Biochemist: This site on glycerol dehydratase from Eubacteriales mixes greasy side chains and prolines with positively charged lysine and arginine. How does a binder cover the nonpolar surface while accommodating the charges?

The target sequence is: MIRNKPSIHLYHNAGDDKLIKEICAGMEEEGVPFEISAYTDSNVDSLCYEASKTSVLGVGIGIIDYLVAIQMSPLPKGKNLFQVNHPTSIQARLLGMNAARAVKRMPFKPI

The starting design, an 84-residue minibinder, is: MTEKEIREMLRKEIKEFLDNLPEFDKQVLQIFVKQMGFTEEDYEEQRDLILYIIKRHGAKKLEKLLNEYGFIFVDVFRNAVKEL

Predicted structure:
């Protein structure tokens, strides 16, 4: 049963499949589990904020098309750890790595 | 104590705390402070994050100072973060 597994939550509205895959590869590289859910909300700040609140690990990722935001639970809505529009593949990998590093409380890699 | 004396005391206590803070927490504070002005609108959000970090590190003296000096404490704290 997976319901109680701690994970980073990634909420997206029409997120690009390759973009999501690269972000997830970053989290995998840092060894932190994740879960992906699709939504219809058009506000990336709302998506990542809600994802951070439903995640036991306190970190959420929001994606709308190519706009990516990473939220950490103690930060107020709209004040993200990172927000990047149309990240390159390298930036997408780093975004995933930094979401996982936020969980582990490790220094961030420059994006 | 005068406001000048309060600010000097707070600067000393806050500097000691920040100097011993892990790099991760420094980075989170820096990312957050850069997104914020110092208005009444932003005060509560900054206070809440600062308090979270203070509590997480067991800095009970700073917690008491934040509760006592409020806006002045947050102002001194955010200026110290900008100098990191």
């Amino acid at each position: 049963m997976i319901r109680n597994k701690p994970s980073i939550h990634l909420y997206h509205n029409a997120g690009d499949d390759k973009l999501i895959k690269e972000i997830c590869a970053g989290m995998e590289e840092e060894g932190v589990p994740f879960e992906i859910s699709a939504y219809t909300d058009s506000n990336v700040d709302s998506l990542c904020y809600e994802a951070s609140k439903t995640s036991v690990l306190g970190v959420g990722i929001g994606i709308i098309d190519y706009l990516v935001a990473i939220q950490m639970s103690p930060l107020p809505k709209g004040k993200n750890l990172f927000q990047v529009n149309h990240p390159t593949s390298i930036q997408a990998r780093l975004l995933g790595m930094n979401a996982a590093r936020a969980v582990k409380r490790m220094p961030f890699k420059p994006i | 104590m005068t406001e000048k004396e309060i600010r000097e005391m707070l600067r000393k206590e806050i500097k000691e705390f920040l100097d011993n803070l892990p790099e991760f927490d420094k980075q989170v504070l820096q990312i957050f402070v850069k997104q914020m002005g110092f208005t009444e609108e932003d005060y509560e959000e900054q206070r809440d994050l600062i308090l979270y970090i203070i509590k997480r590190h067991g800095a009970k003296k700073l917690e008491k100072l934040l509760n006592e000096y409020g806006f002045i404490f947050v102002d001194v704290f955010r200026n110290a973060v900008k100098e990191l």

Structural biologist: It begins with its second and third helices against the site. All structures and binding changes here are computed predictions, not laboratory measurements. Each round makes a replacement in the best design so far, which we call the reference.

Biochemist: Is the F24Y variant predicted to be the better binder here?

Structural biologist: No, it is predicted to be far worse. Binder F24, in helix 2, nestles among target M72, A102, R105, M106 and F108. Tyrosine adds a hydrogen bond to the A102 backbone but loses M72, and binder D25 loses its salt bridge to target R105. Accommodating the hydroxyl probably disturbs a close fit.

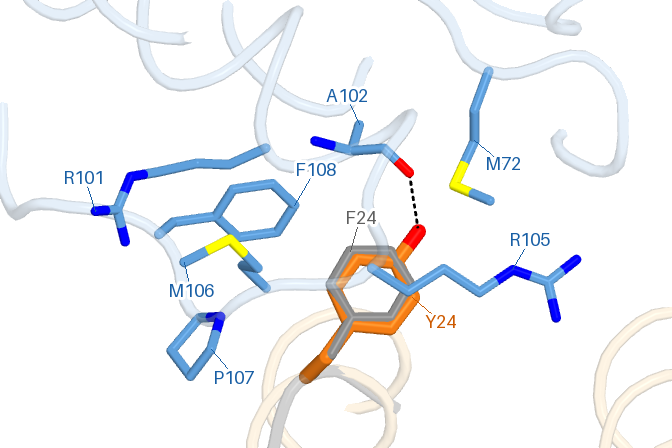
F24Y, with the old side chain gray, the new one orange, and target residues including M72, A102 and R105 blue. Dashes in these pictures mark polar contacts in a single prediction; the text follows the consensus of the predictions, so the two can differ.

Biochemist: Does F24V favour binding or disfavour it?

Structural biologist: It strongly disfavours it in the prediction. The binder can no longer be placed reliably, so there are no new contacts to read. Valine is presumably too short to fill the ring's space between target M72 and F108.

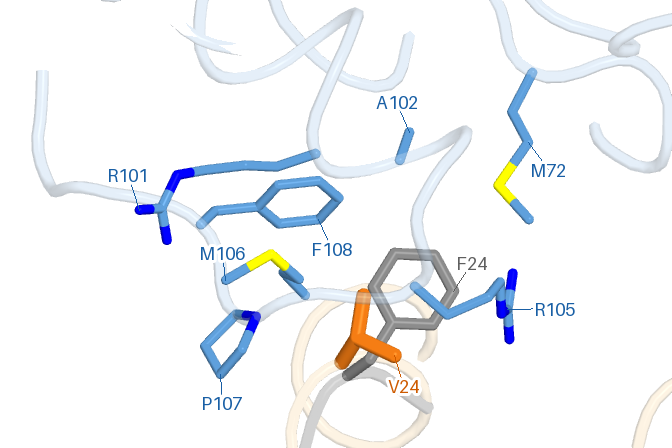
F24V beside target M72, A102, M106 and F108.

Biochemist: Is this binder improved by I31V?

Structural biologist: It appears not; predicted binding worsens. Binder I31, in helix 2, touches target L81 and F108, while valine reaches only L81. The missing methyl group seems to matter for spanning that nonpolar patch.

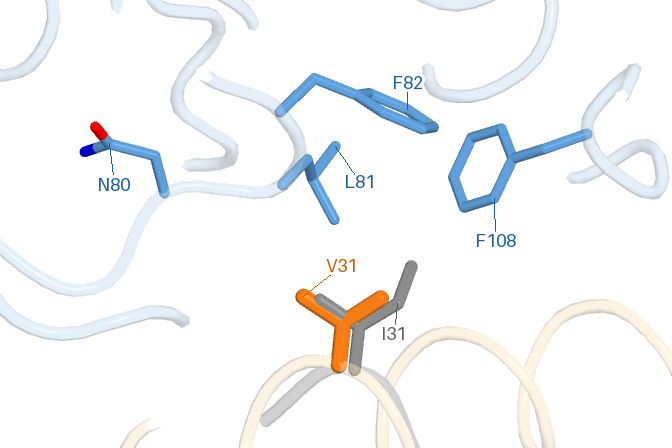
I31V near target N80, L81, F82 and F108.

Biochemist: Is the F24L variant expected to bind better?

Structural biologist: No, it is expected to bind much worse, and no dependable bound arrangement emerges. Leucine is greasy and larger than valine, so I infer that the hollow around target M72 and F108 needs phenylalanine's flat shape as well as its hydrophobicity.

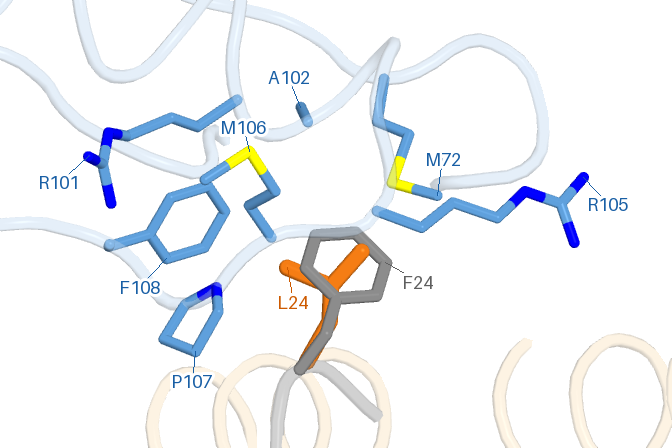
F24L among target M72, A102, R105 and F108.

Biochemist: Does V28T help binding or hinder it?

Structural biologist: It is predicted to hinder it. Binder V28, in helix 2, rests against target M72 and F108, whereas threonine only grazes them. The side chains are similar in size, so the likely cost is putting a hydroxyl where a methyl meets nonpolar surface.

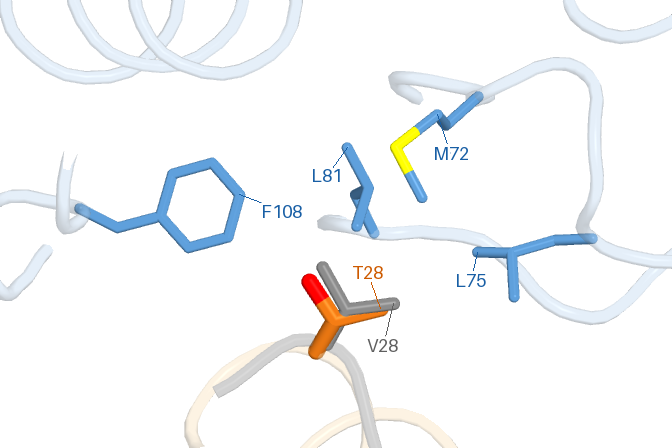
V28T with target M72, L75, L81 and F108.

Biochemist: Does L49K improve this binder?

Structural biologist: It appears not; computed binding worsens sharply. Binder L49, in helix 3, lies against target L75, and with lysine the binder's placement becomes uncertain. Burying a charge against leucine, on an already positive site, is a plausible penalty.

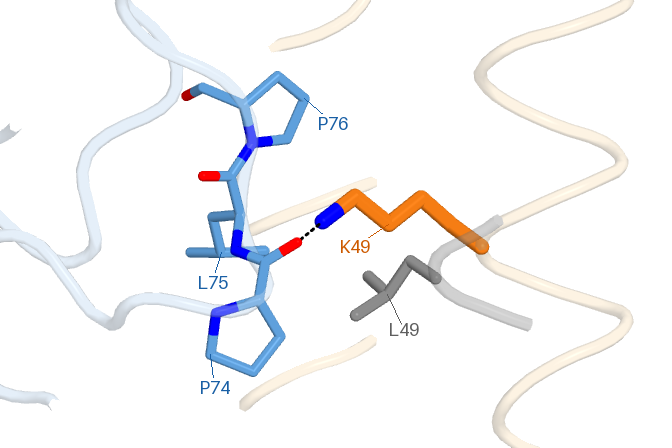
L49K beside target P74, L75 and P76.

Biochemist: Is F24E predicted to give the better binder?

Structural biologist: No, a far worse one is predicted, with no trustworthy docking. Glutamate might seem a partner for target R105, but it removes the ring that also contacts M72, M106 and F108. A carboxylate probably suits those surroundings poorly.

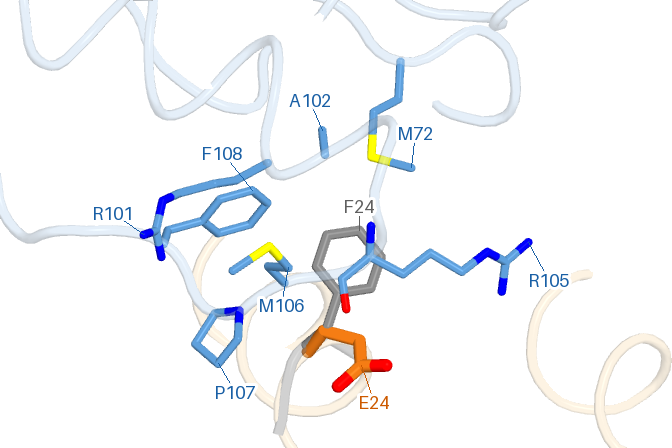
F24E near target M72, R101, R105 and F108.

Biochemist: Does R56F favour binding or disfavour it?

Structural biologist: Neither, the prediction suggests. Binder R56, in helix 3, touches target R105 despite their like charges. Phenylalanine keeps the contact without the charge, so that repulsion may cost little. The reference keeps arginine.

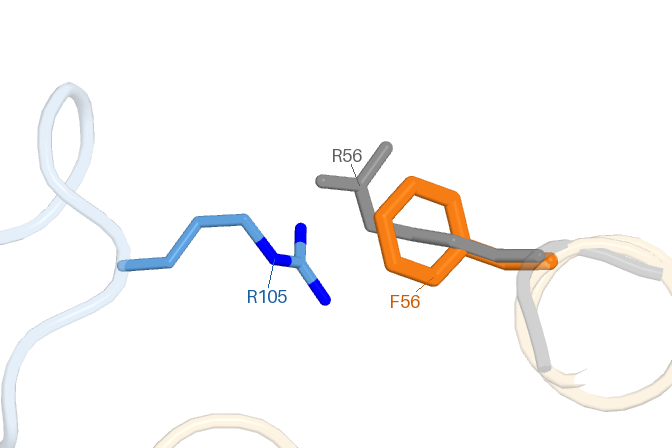
R56F next to target R105.

Biochemist: Is the binder improved by Y52Q?

Structural biologist: It appears not; predicted binding hardly changes. Binder Y52, in helix 3, leans on target P74, which glutamine merely brushes. Aromatic rings often pair well with proline, but this pairing seems to contribute little.

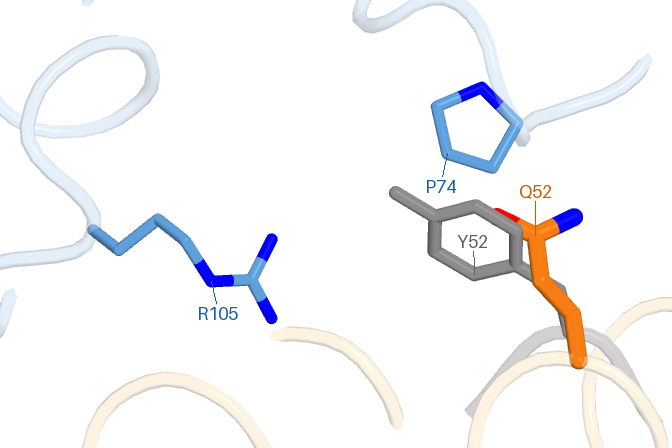
Y52Q with target P74 and R105.

Biochemist: Is the E23Q variant predicted to bind better?

Structural biologist: No, it is predicted to be comparable. Either side chain at this helix 2 position lies against target P107, so the charge looks unimportant. The starting design is still the reference.

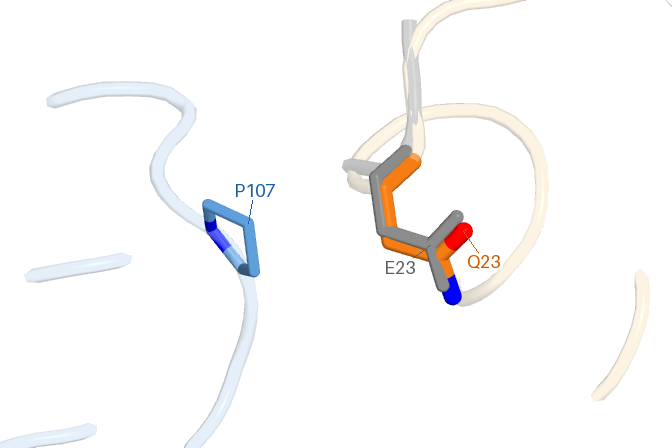
E23Q beside target P107.

Biochemist: Does F38D work for binding or against it?

Structural biologist: For it, according to the prediction, and this variant becomes the reference. Neither residue at this binder loop position makes a lasting target contact, and elsewhere binder F32 loses touch with target K79. The contacts don't explain the gain. Extra negative charge near a positive site could help, as could a change in the loop's shape, but both are conjecture.

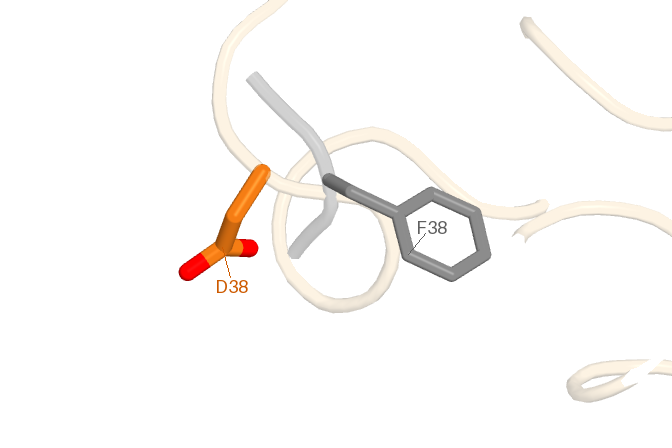
F38D, with no target residue close enough to be drawn.

Biochemist: With D38 in place, is the binder improved by F32L?

Structural biologist: It appears not; modelled binding worsens. Binder F32, in helix 2, covers target L75 and P76, while leucine retains only L75. Binder V28 picks up target L81, but binder M36 loses target K79. The broader ring probably covers this target loop better.

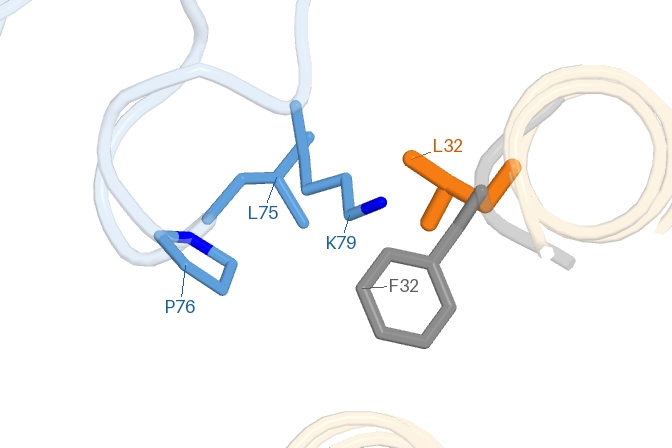
F32L near target L75, P76 and K79.

Biochemist: Is the M36Y variant predicted to be the better binder?

Structural biologist: Yes, it is predicted to be better, so Y36 joins D38 in the reference. Like methionine, tyrosine in this binder loop lies against target K79. In addition, binder I31 now reaches target F82, and binder E45 forms a salt bridge with K79. The stiffer ring may steady the lysine where an acid can meet it.

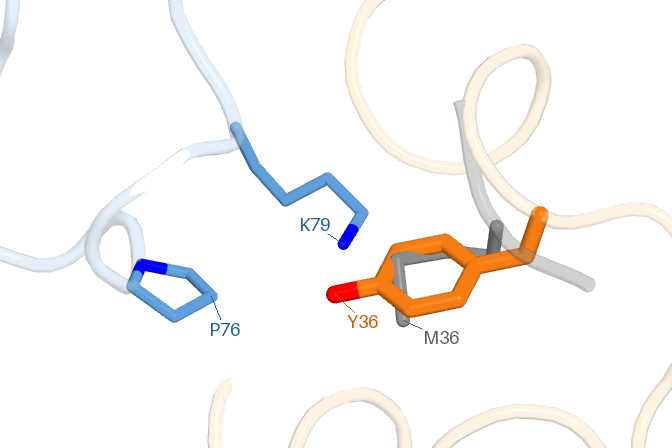
M36Y beside target P76 and K79.

Biochemist: Does N67K favour binding or disfavour it?

Structural biologist: Neither, it seems from the prediction. This position in binder helix 4 has no persistent target contact as asparagine or lysine, which fits the indifference. The reference keeps N67.

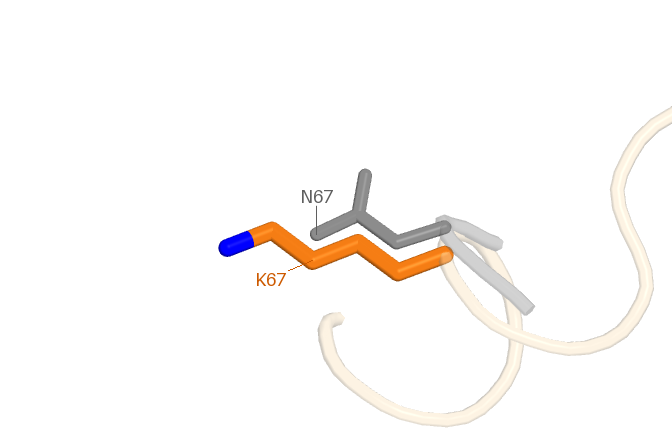
N67K, with no target residue within drawing range.

Biochemist: Is this binder improved by E44F?

Structural biologist: It appears not; predicted binding weakens. Neither side chain at this helix 3 position steadily touches the target, so the contacts offer no explanation. Losing an acid or exposing a greasy ring might be responsible.

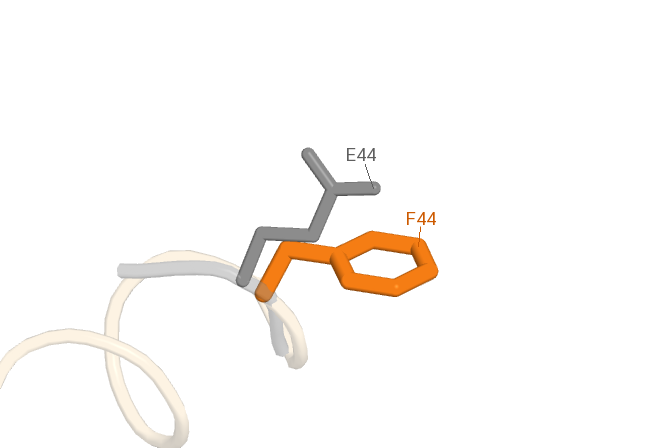
E44F, with no target residue near enough to show.

Biochemist: Is the Q46F variant expected to be the better binder?

Structural biologist: No, it is expected to be far worse. Position 46, in binder helix 3, makes no stable target contact before or after, yet the interface rearranges. Binder V28 loses target M72 and F108, binder I31 loses target F82, and binder F32 gains target N80 and L81. I suspect the bulky ring alters how the binder's helices sit together, displacing helix 2.

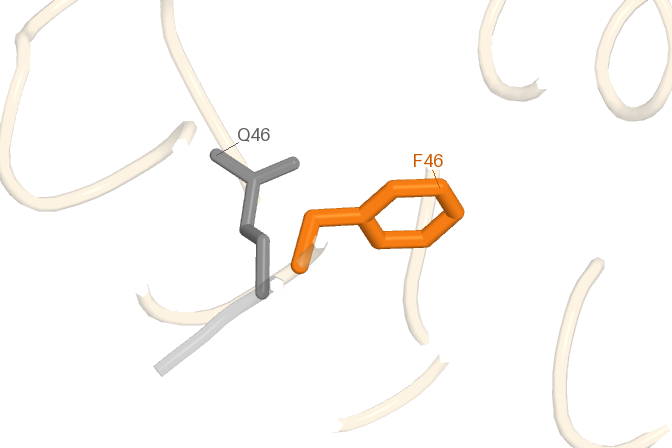
Q46F, with no target residue close enough to appear.

Biochemist: Does E8K help binding or hinder it?

Structural biologist: Apparently neither; computed binding stays about level, and E8 remains. In binder helix 1, neither glutamate nor lysine engages the target consistently. Tolerating this reversal suggests that overall charge alone doesn't decide the outcome.

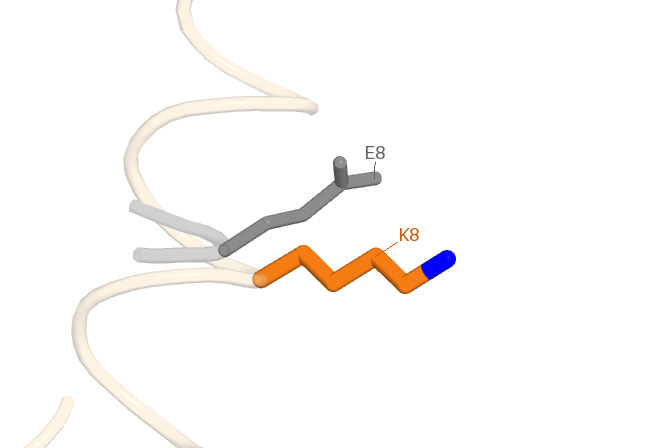
E8K, with the target too distant to be drawn.

Biochemist: Is the binder improved by L62Q?

Structural biologist: It appears not; predicted binding is much the same. This helix 4 position has no sustained target contact with either the nonpolar or the polar side chain, and the replacement isn't carried forward.

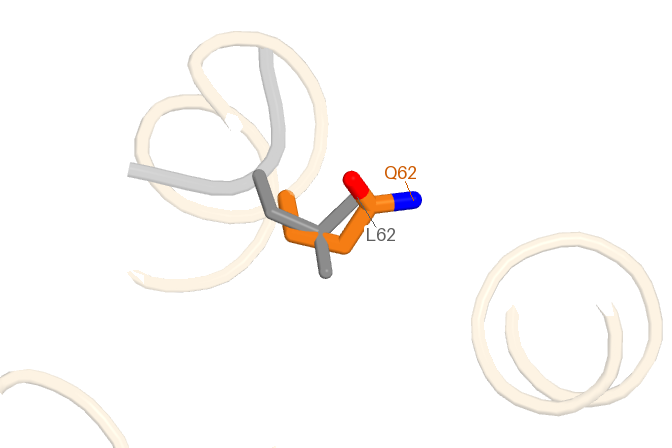
L62Q, with no target residue near enough to include.

Biochemist: Which design is best overall?

Structural biologist: The F38D/M36Y variant, predicted to bind far better than the start, with a confidently modelled interface.

Its sequence is: MTEKEIREMLRKEIKEFLDNLPEFDKQVLQIFVKQYGDTEEDYEEQRDLILYIIKRHGAKKLEKLLNEYGFIFVDVFRNAVKEL

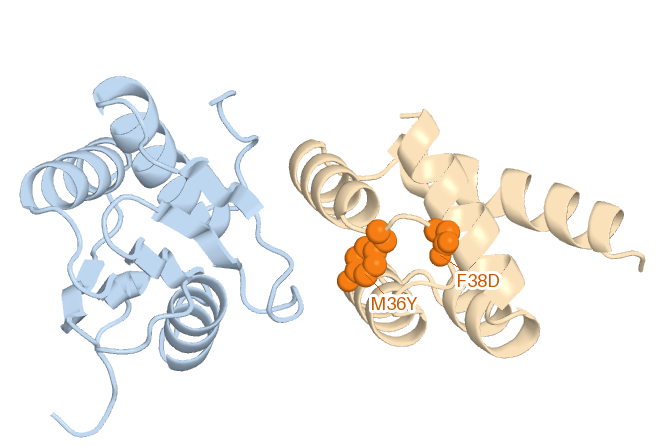
The whole final complex, with the target pale blue, the binder pale orange, and the F38D/M36Y side chains as orange spheres.

Biochemist: So what does this target want from a binder?

Structural biologist: The predictions favour a closely fitted nonpolar face on binder helix 2. Its centre is F24, set among target M72, A102, R105, M106 and F108, where tyrosine, leucine, valine and glutamate all fare much worse. Alongside it, they favour nonpolar V28, the full reach of I31 and the ring of F32, with L49 from helix 3 against target P74 and L75.

Around that face, the best model pairs binder D25 with target R105, and binder D42 and E45 with target K79. Binder Q27 and Q35 hydrogen bond to the target backbone at F108 and N80, respectively, though no round tests these polar residues directly. In the binder loop, the predictions prefer tyrosine to methionine at 36, against target K79, and aspartate to phenylalanine at 38. Binder positions 23, 52 and 56 tolerate the replacements tried.

The predictions argue against shrinking the central nonpolar side chains or adding hydroxyls or charges among them. They also disfavour phenylalanine at binder positions 44 and especially 46, even though neither steadily touches the target.